A phenylalanine on a β-strand sits at the heart of this binding site, offering a broad aromatic ring for a partner to gather around. It belongs to the target, a DUF4286 domain-containing protein from Sphingobacteriaceae.

Target sequence: MVLYNITAIIEKPINDEWLKWINEEFIPRAMSSGSFTSNRLLRVLESPNEGITYCLQFVSDNADNYRHFKESFEPDIIKDLTSQFANRFVSFNSLMEFVD

Starting 65-residue minibinder: DVVPYTKKLPLGPGFEVEINFAVDDPNDPKAKKRIKKLLKALADNAPDLDEEAADRFKKFIESLQ

A model of the two together, with the target as the first chain:
């Protein structure tokens, strides 16, 4: 079982717009791929810097289902995200495995 | 034109991340400064980076034009 984690930082003024887009576009499109069994959207607390930091997390049964999403669905989603929010957000992502 | 930037960046032994952002105008120094500020904040705030990984990420940011 693997976790796809996206850590993003955004500027405070776009928070409502970004959350709306994430909840209405990103998450539904990612889940519609069939690659993931669940998702979480978390706000990082106790951040030392300005901006708002989120972790958007997707659980997949295996790495093959994750790769299906990365290859077939994510490029269009990321294109739309970057077009909507250019200059105003940065993210990085990582893949993790559940231990035990 | 919006220019997307995706970079795979090694941050330690066996640890690699994929960074994503985009700029409206890559020739605008305000856009570059704004993105660098966000990247530095991300390096400090991200719960999935240890101190060594965060330092490596900050070195990448300093090399970024």
């Amino acid at each position: 079982m693997v976790l796809y984690n996206i850590t993003a930082i955004i500027e405070k003024p776009i928070n409502d717009e970004w959350l709306k887009w994430i909840n209405e576009e990103f998450i539904p499109r990612a889940m519609s791929s069939g690659s993931f069994t669940s998702n979480r959207l978390l706000r990082v607390l106790e951040s030392p810097n300005e901006g708002i930091t989120y972790c958007l997390q997707f659980v997949s049964d295996n790495a093959d289902n994750y790769r299906h999403f990365k290859e077939s669905f994510e490029p269009d989603i990321i294109k739309d995200l970057t077009s909507q929010f250019a200059n105003r957000f940065v993210s990085f992502n990582s893949l993790m495995e559940f231990v035990d | 034109d919006v220019v997307p930037y995706t970079k795979k960046l090694p941050l330690g032994p066996g640890f690699e991340v994929e960074i994503n952002f985009a700029v409206d105008d890559p020739n605008d120094p305000k856009a570059k400064k704004r993105i660098k500020k966000l990247l530095k904040a991300l390096a400090d705030n991200a719960p999935d980076l240890d101190e060594e990984a965060a330092d490596r990420f900050k070195k990448f940011i300093e090399s970024l034009q």

The binder's second strand makes backbone hydrogen bonds with target Asn87, Ser91 and Asn93, while its first helix lies across the target's sheet, reaching that phenylalanine, Phe92. Every structure and outcome here comes from computational prediction, not measurement. Mutations are always in the binder, and each variant is built on and compared with the best design so far.

## Variant 1

Loop residue Pro47 rests against target Val44 and Cys55. What follows from changing proline 47 to glutamine?

The mutation is predicted to weaken binding. Glutamine finds no lasting partner, and binder Leu42 and Asp44 also lose contacts. Proline probably both suits this nonpolar patch and holds the loop in shape.

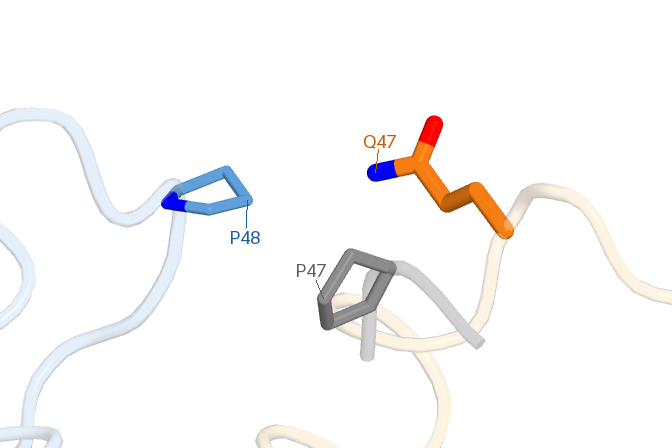
Proline 47 (gray, old binder overlaid on the new pose) to glutamine (orange), near target Pro48 (blue). Dashes in these pictures mark polar contacts in a single prediction; some don't hold up in repeat predictions, and the text doesn't count them.

## Variant 2

Ala22, on the second strand, touches target Thr82 and Ala86 and pairs its backbone with Asn87. How does alanine 22 to threonine fare?

This variant is expected to be a much weaker binder. It cannot be placed reliably on the target, perhaps because a branched side chain crowds the strand pairing.

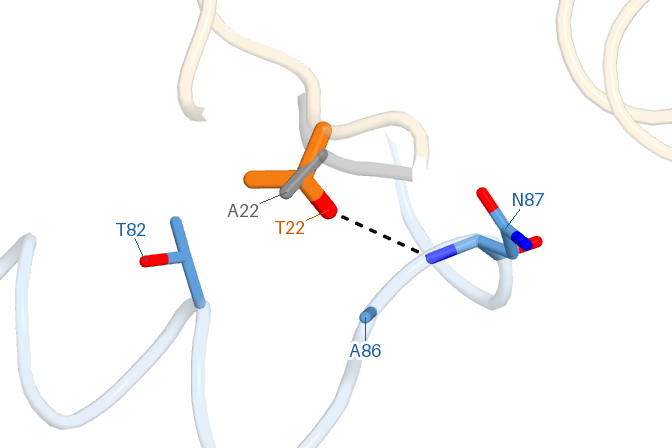
Alanine 22 to threonine, with target Thr82, Ala86 and Asn87.

## Variant 3

Loop residue Val2 meets target Ala86, and second-strand Val17 meets target Phe92. What comes of valine 2 to isoleucine with valine 17 to isoleucine?

Together they are predicted to strengthen binding, and both are carried forward. Ile2 adds target Ser83, Ile17 stays on Phe92, and binder Phe15 reaches target Ser94. Slightly larger nonpolar groups may fill space better, though neither mutation can be credited alone.

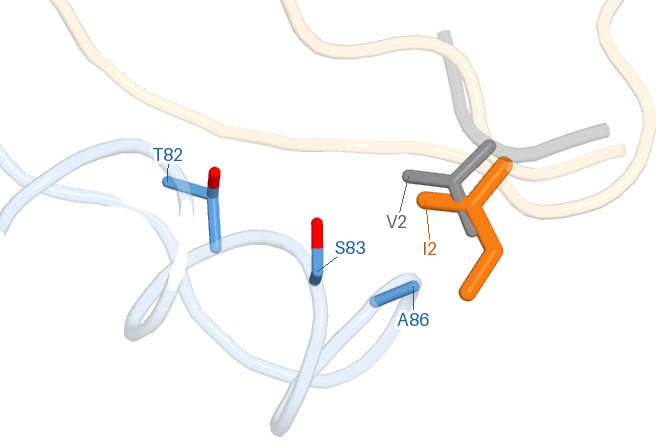
Valine 2 to isoleucine, beside target Thr82, Ser83 and Ala86.

## Variant 4

In the first helix, Ala41 touches target Asn49, while Asn45 lies against target Ser47 and Pro48 and hydrogen-bonds to Asn49 and Thr53. What about alanine 41 to tyrosine with asparagine 45 to methionine?

The pair is predicted to weaken binding greatly. Both new side chains reach target Ile9, which binder Leu38 lets go, and Asn45's hydrogen bonds disappear. Crowding, lost polar contacts or both may be responsible.

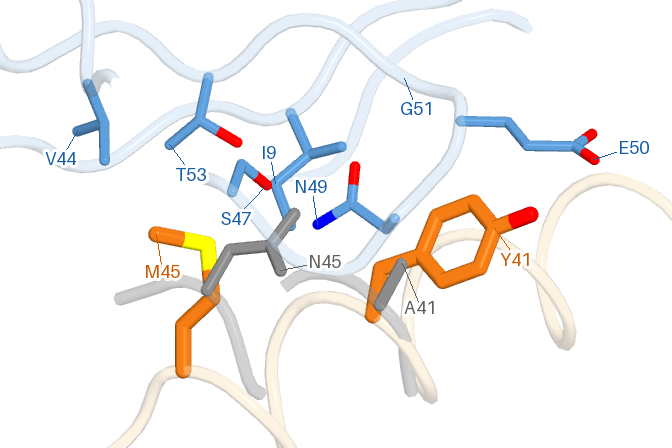
Alanine 41 to tyrosine and asparagine 45 to methionine, around target Ile9, Asn49 and Thr53.

## Variant 5

Arg34, in the first helix, forms a salt bridge with target Glu11. What does arginine 34 to glutamate do?

Predicted binding is about the same, and the mutation is not kept. Glu34 has no regular partner, suggesting that the bridge contributes little, as is common for charges exposed to water.

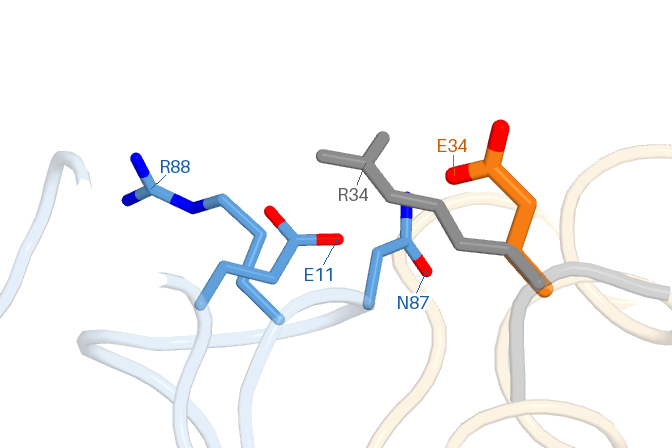
Arginine 34 to glutamate, with target Glu11, Asn87 and Arg88.

## Variant 6

On the second strand, Ile17 contacts target Phe92, and Val23 grazes target Ala86 and Asn87. How do isoleucine 17 to phenylalanine and valine 23 to alanine fare together?

A much weaker binder is expected, with no dependable placement on the target. The new ring might crowd Phe92, or alanine might destabilize the strand, but there are no reliable contacts to decide.

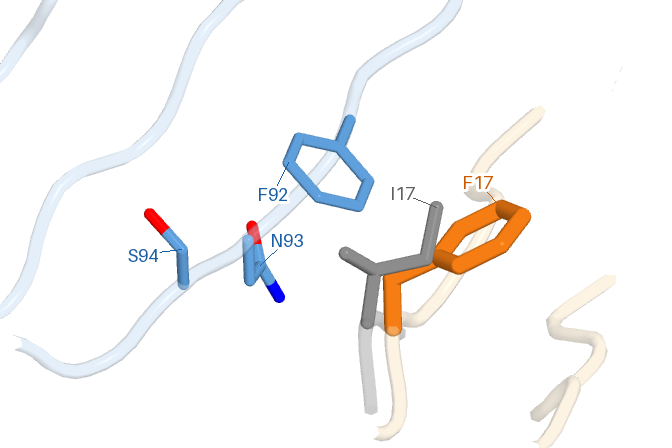
Isoleucine 17 to phenylalanine, by target Phe92, Asn93 and Ser94.

## Variant 7

Loop residue Asp24 hydrogen-bonds to target Asn87 through both backbone and side chain. What is the effect of aspartate 24 to glutamate?

It is predicted to strengthen binding and joins the best design so far. Glu24 retains only the backbone bond here, and binder Phe15 leaves target Ser94, so the contacts do not explain the gain.

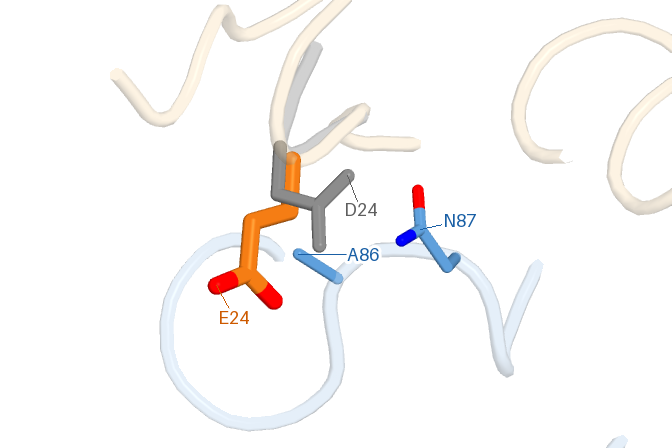
Aspartate 24 to glutamate, next to target Ala86 and Asn87.

## Variant 8

Val23 skims target Ala86 and Asn87; loop residue Asp48 hydrogen-bonds to target Asn5 and Thr7 and leans on Phe92. What happens with valine 23 to leucine and aspartate 48 to tryptophan?

The result is expected to be a far weaker binder. Leu23 remains marginal, while Trp48 touches target Phe92 and Ser94 without the old hydrogen bonds. Losing that polar anchor is a plausible cause, although leucine may contribute.

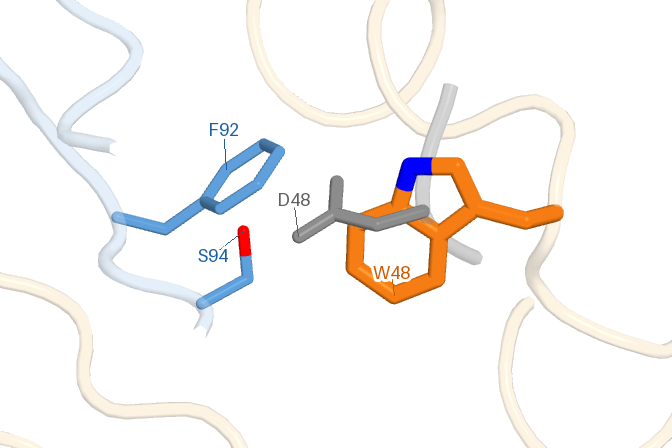
Aspartate 48 to tryptophan, old binder overlaid on the new pose, with target Phe92 and Ser94.

## Variant 9

First-strand Thr6 has no consistent target contact, and first-helix Ala31 only brushes target Asn87. What do threonine 6 to arginine and alanine 31 to aspartate bring?

This variant is expected to be a stronger binder, and both mutations stay. Arg6 forms a salt bridge with target Glu74 and lies on Ile78, despite the nearby positive Lys70. Asp31 hydrogen-bonds to target Asn87, and binder Asn20 gains bonds to target Ser91 and Asn93. Either mutation could account for the benefit.

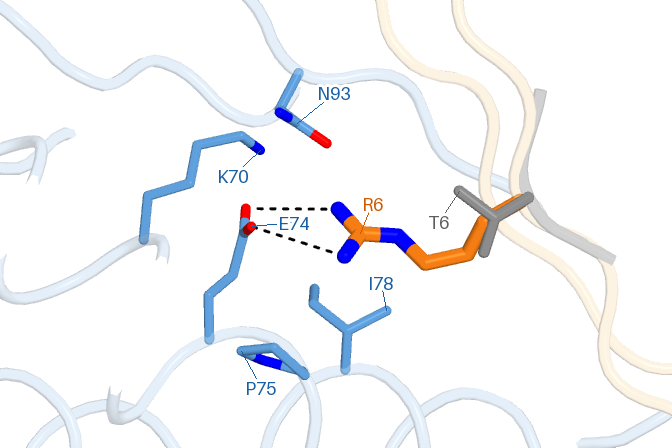
Threonine 6 to arginine, among target Lys70, Glu74, Ile78 and Asn93.

## Variant 10

First-strand Pro4 just reaches target Thr82, while loop residue Asp50 has no settled contact. What about proline 4 to valine with aspartate 50 to asparagine?

Binding is predicted to stay much the same, so neither is kept. Val4 meets target Thr82 and Ser83, and Asn50 remains unengaged. Binder Ile35 loses target Val90, possibly offsetting the new packing.

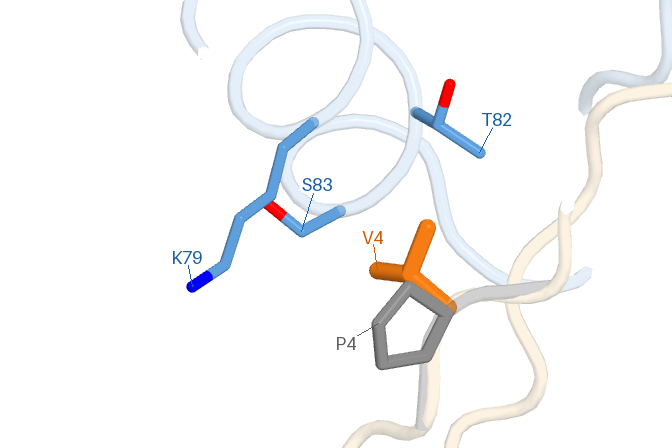
Proline 4 to valine, with target Lys79, Thr82 and Ser83.

## Variant 11

Val23 lightly touches target Ala86 and Asn87, and first-helix Ile35 sits on target Asn87 and Val90. What follows from valine 23 to isoleucine with isoleucine 35 to valine?

The pair leaves predicted binding essentially unchanged and is set aside. Ile23 stays peripheral, and the shorter Val35 loses Val90, a contact that appears dispensable here.

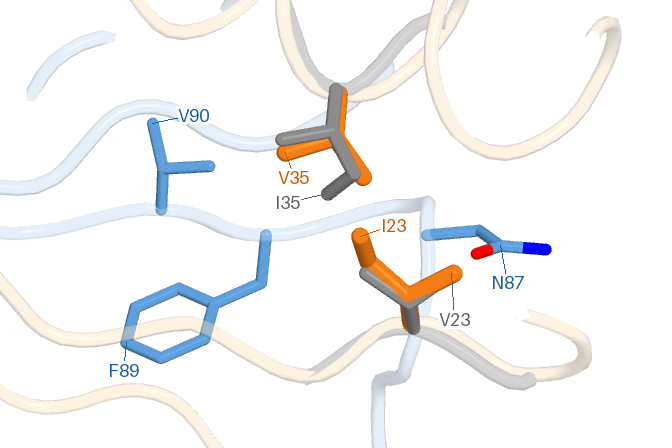
Valine 23 to isoleucine and isoleucine 35 to valine, near target Asn87, Phe89 and Val90.

## Variant 12

Second-strand Glu18 forms a salt bridge with target Lys70 and hydrogen-bonds to Asn93. First-helix Leu42 covers target Thr7 through Ile9 and Val90 through Phe92. How do glutamate 18 to histidine and leucine 42 to glutamine fare?

They are predicted to weaken binding sharply, leaving the binder's position uncertain. Burying a polar amide in the nonpolar center is probably costly, as may be removing the charge opposite Lys70.

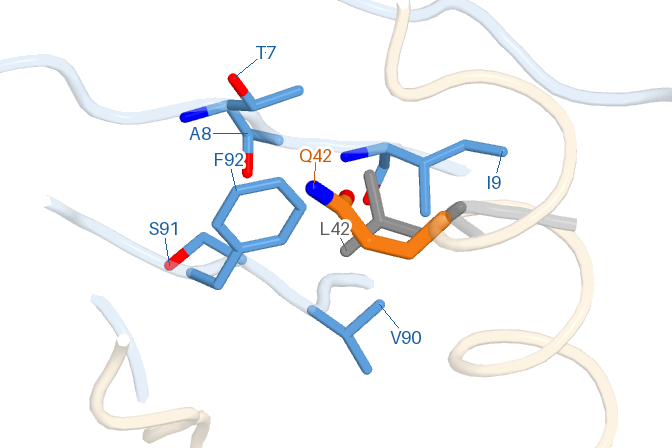
Leucine 42 to glutamine, overlaid on the earlier design's pose, with target Thr7, Ile9, Val90 and Phe92.

## Variant 13

Arg6 engages target Glu74 and Ile78, and second-strand Phe21 rests on target Val90. What comes of arginine 6 to lysine with phenylalanine 21 to tyrosine?

A binder of similar strength is expected, and neither mutation is adopted. Lys6 keeps the salt bridge and Tyr21 keeps Val90. These may suffice, even though the Ile78 contact and some hydrogen bonds from binder Glu18 and Asn20 disappear.

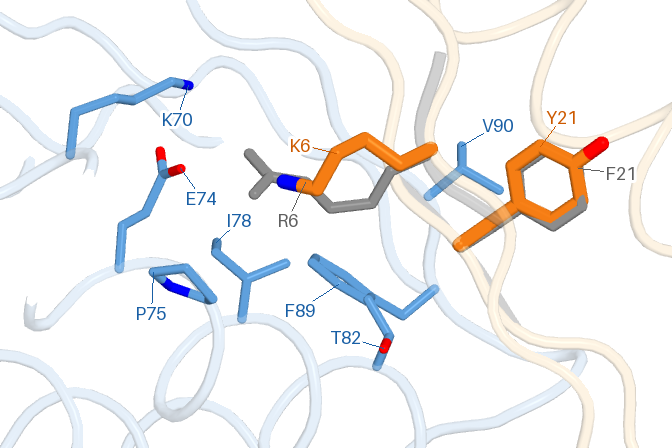
Arginine 6 to lysine and phenylalanine 21 to tyrosine, with target Glu74, Ile78 and Val90.

## Variant 14

Arg6 pairs with target Glu74, while Asn45 hydrogen-bonds to target Asn49 and Thr53. What do arginine 6 to threonine and asparagine 45 to leucine do?

This combination is predicted to weaken binding greatly. Thr6 falls out of contact, and Leu45 touches target Ile9 and Thr53 without hydrogen bonding. As with methionine, nonpolar packing may be a poor substitute for Asn45's bonds, but the lost salt bridge could also matter.

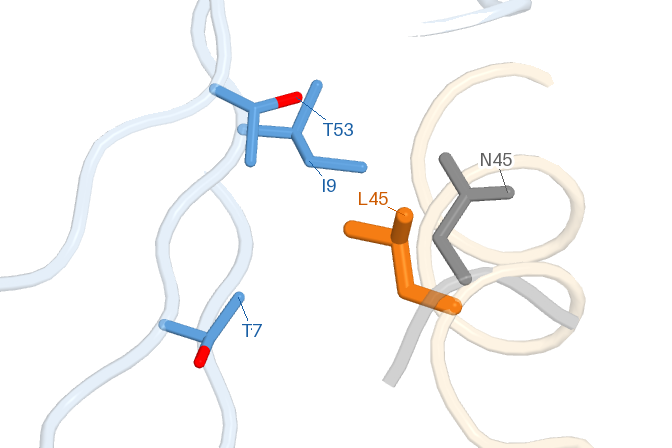
Asparagine 45 to leucine, old binder overlaid on the new pose, with target Thr7, Ile9 and Thr53.

## Variant 15

First-helix Leu38 nestles among target Ile9, Glu11 and Arg88 through Val90; loop residue Ala46 touches target Phe92. What happens with leucine 38 to tryptophan and alanine 46 to histidine?

The variant is expected to be a much weaker binder. Both positions keep their partners, and Trp38 adds target Ile10, but binder Asn20 loses its contact with target Ile78 and its side-chain hydrogen bonds. The extra bulk may shift the paired strand.

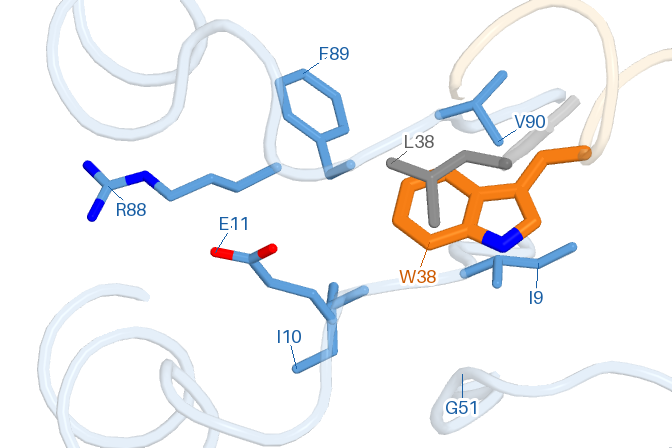
Leucine 38 to tryptophan, among target Ile9, Ile10, Glu11, Arg88 and Val90.

## Variant 16

Second-strand Glu16 grazes target Asn93 and Ser94, and Asp31 hydrogen-bonds to target Asn87. What about glutamate 16 to aspartate with aspartate 31 to phenylalanine?

These mutations are predicted to weaken binding severely, and no trustworthy arrangement emerges. Phenylalanine cannot supply the bond to Asn87, and aspartate generally suits strands poorly, so either might be responsible.

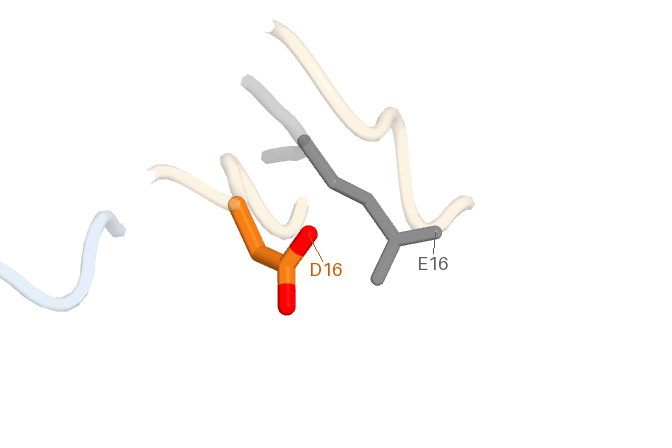
Glutamate 16 to aspartate, with no target residue close enough to draw.

## Variant 17

Pro4 still makes only glancing contact with target Thr82. What does proline 4 to valine do alone?

Predicted binding hardly moves, and proline stays. Val4 meets target Lys79 and Ser83, and binder Arg6 and Asn45 gain hydrogen bonds, while binder Ile35 again loses target Val90. The changes may simply balance.

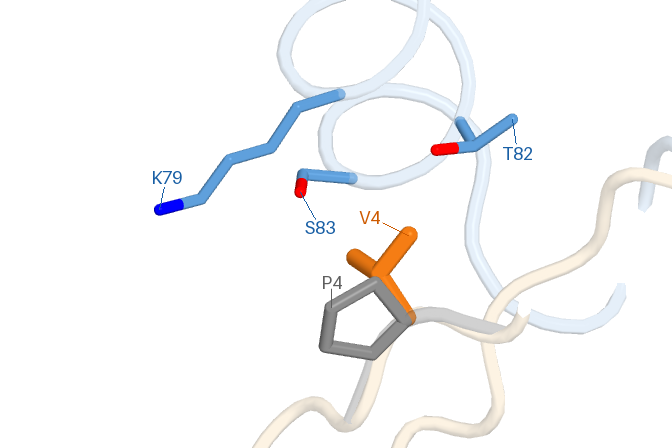
Proline 4 to valine, beside target Lys79, Thr82 and Ser83.

## What this target wants

The best design overall is variant 9, expected to be a much stronger binder than the start, with a confidently modelled interface. It carries valine 2 to isoleucine, threonine 6 to arginine, valine 17 to isoleucine, aspartate 24 to glutamate and alanine 31 to aspartate.

Final sequence: DIVPYRKKLPLGPGFEIEINFAVEDPNDPKDKKRIKKLLKALADNAPDLDEEAADRFKKFIESLQ

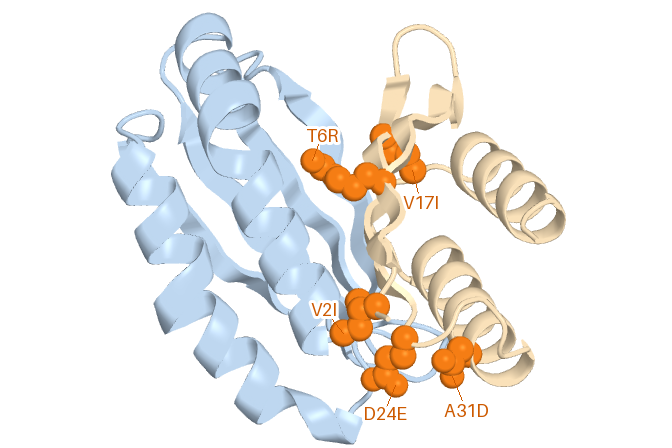
The final complex, with the target pale blue, the binder pale orange and the mutated side chains as orange spheres.

The predictions favor a binder strand paired with the target's, keeping a small alanine at position 22, beside a closely fitted nonpolar center. Binder Leu38 and Leu42 cover target Ile9 and Val90, binder Ile17 and Ala46 flank target Phe92, and binder Pro47 meets target Val44 and Cys55.

Around this center they favor polar partners: binder Asn45 and Asp48 for hydrogen bonds, Glu18 opposite target Lys70, arginine or lysine at position 6 facing target Glu74, and binder Glu24 and Asp31 near target Asn87. Binder positions 4, 34 and 35 tolerate the changes tried.

The predictions disfavor threonine at binder position 22 and glutamine at 47. Less certainly, because the evidence comes from paired mutations, they argue against a polar residue at 42, nonpolar residues at 45, and bulky rings at 17, 31, 38, 41, 46 or 48.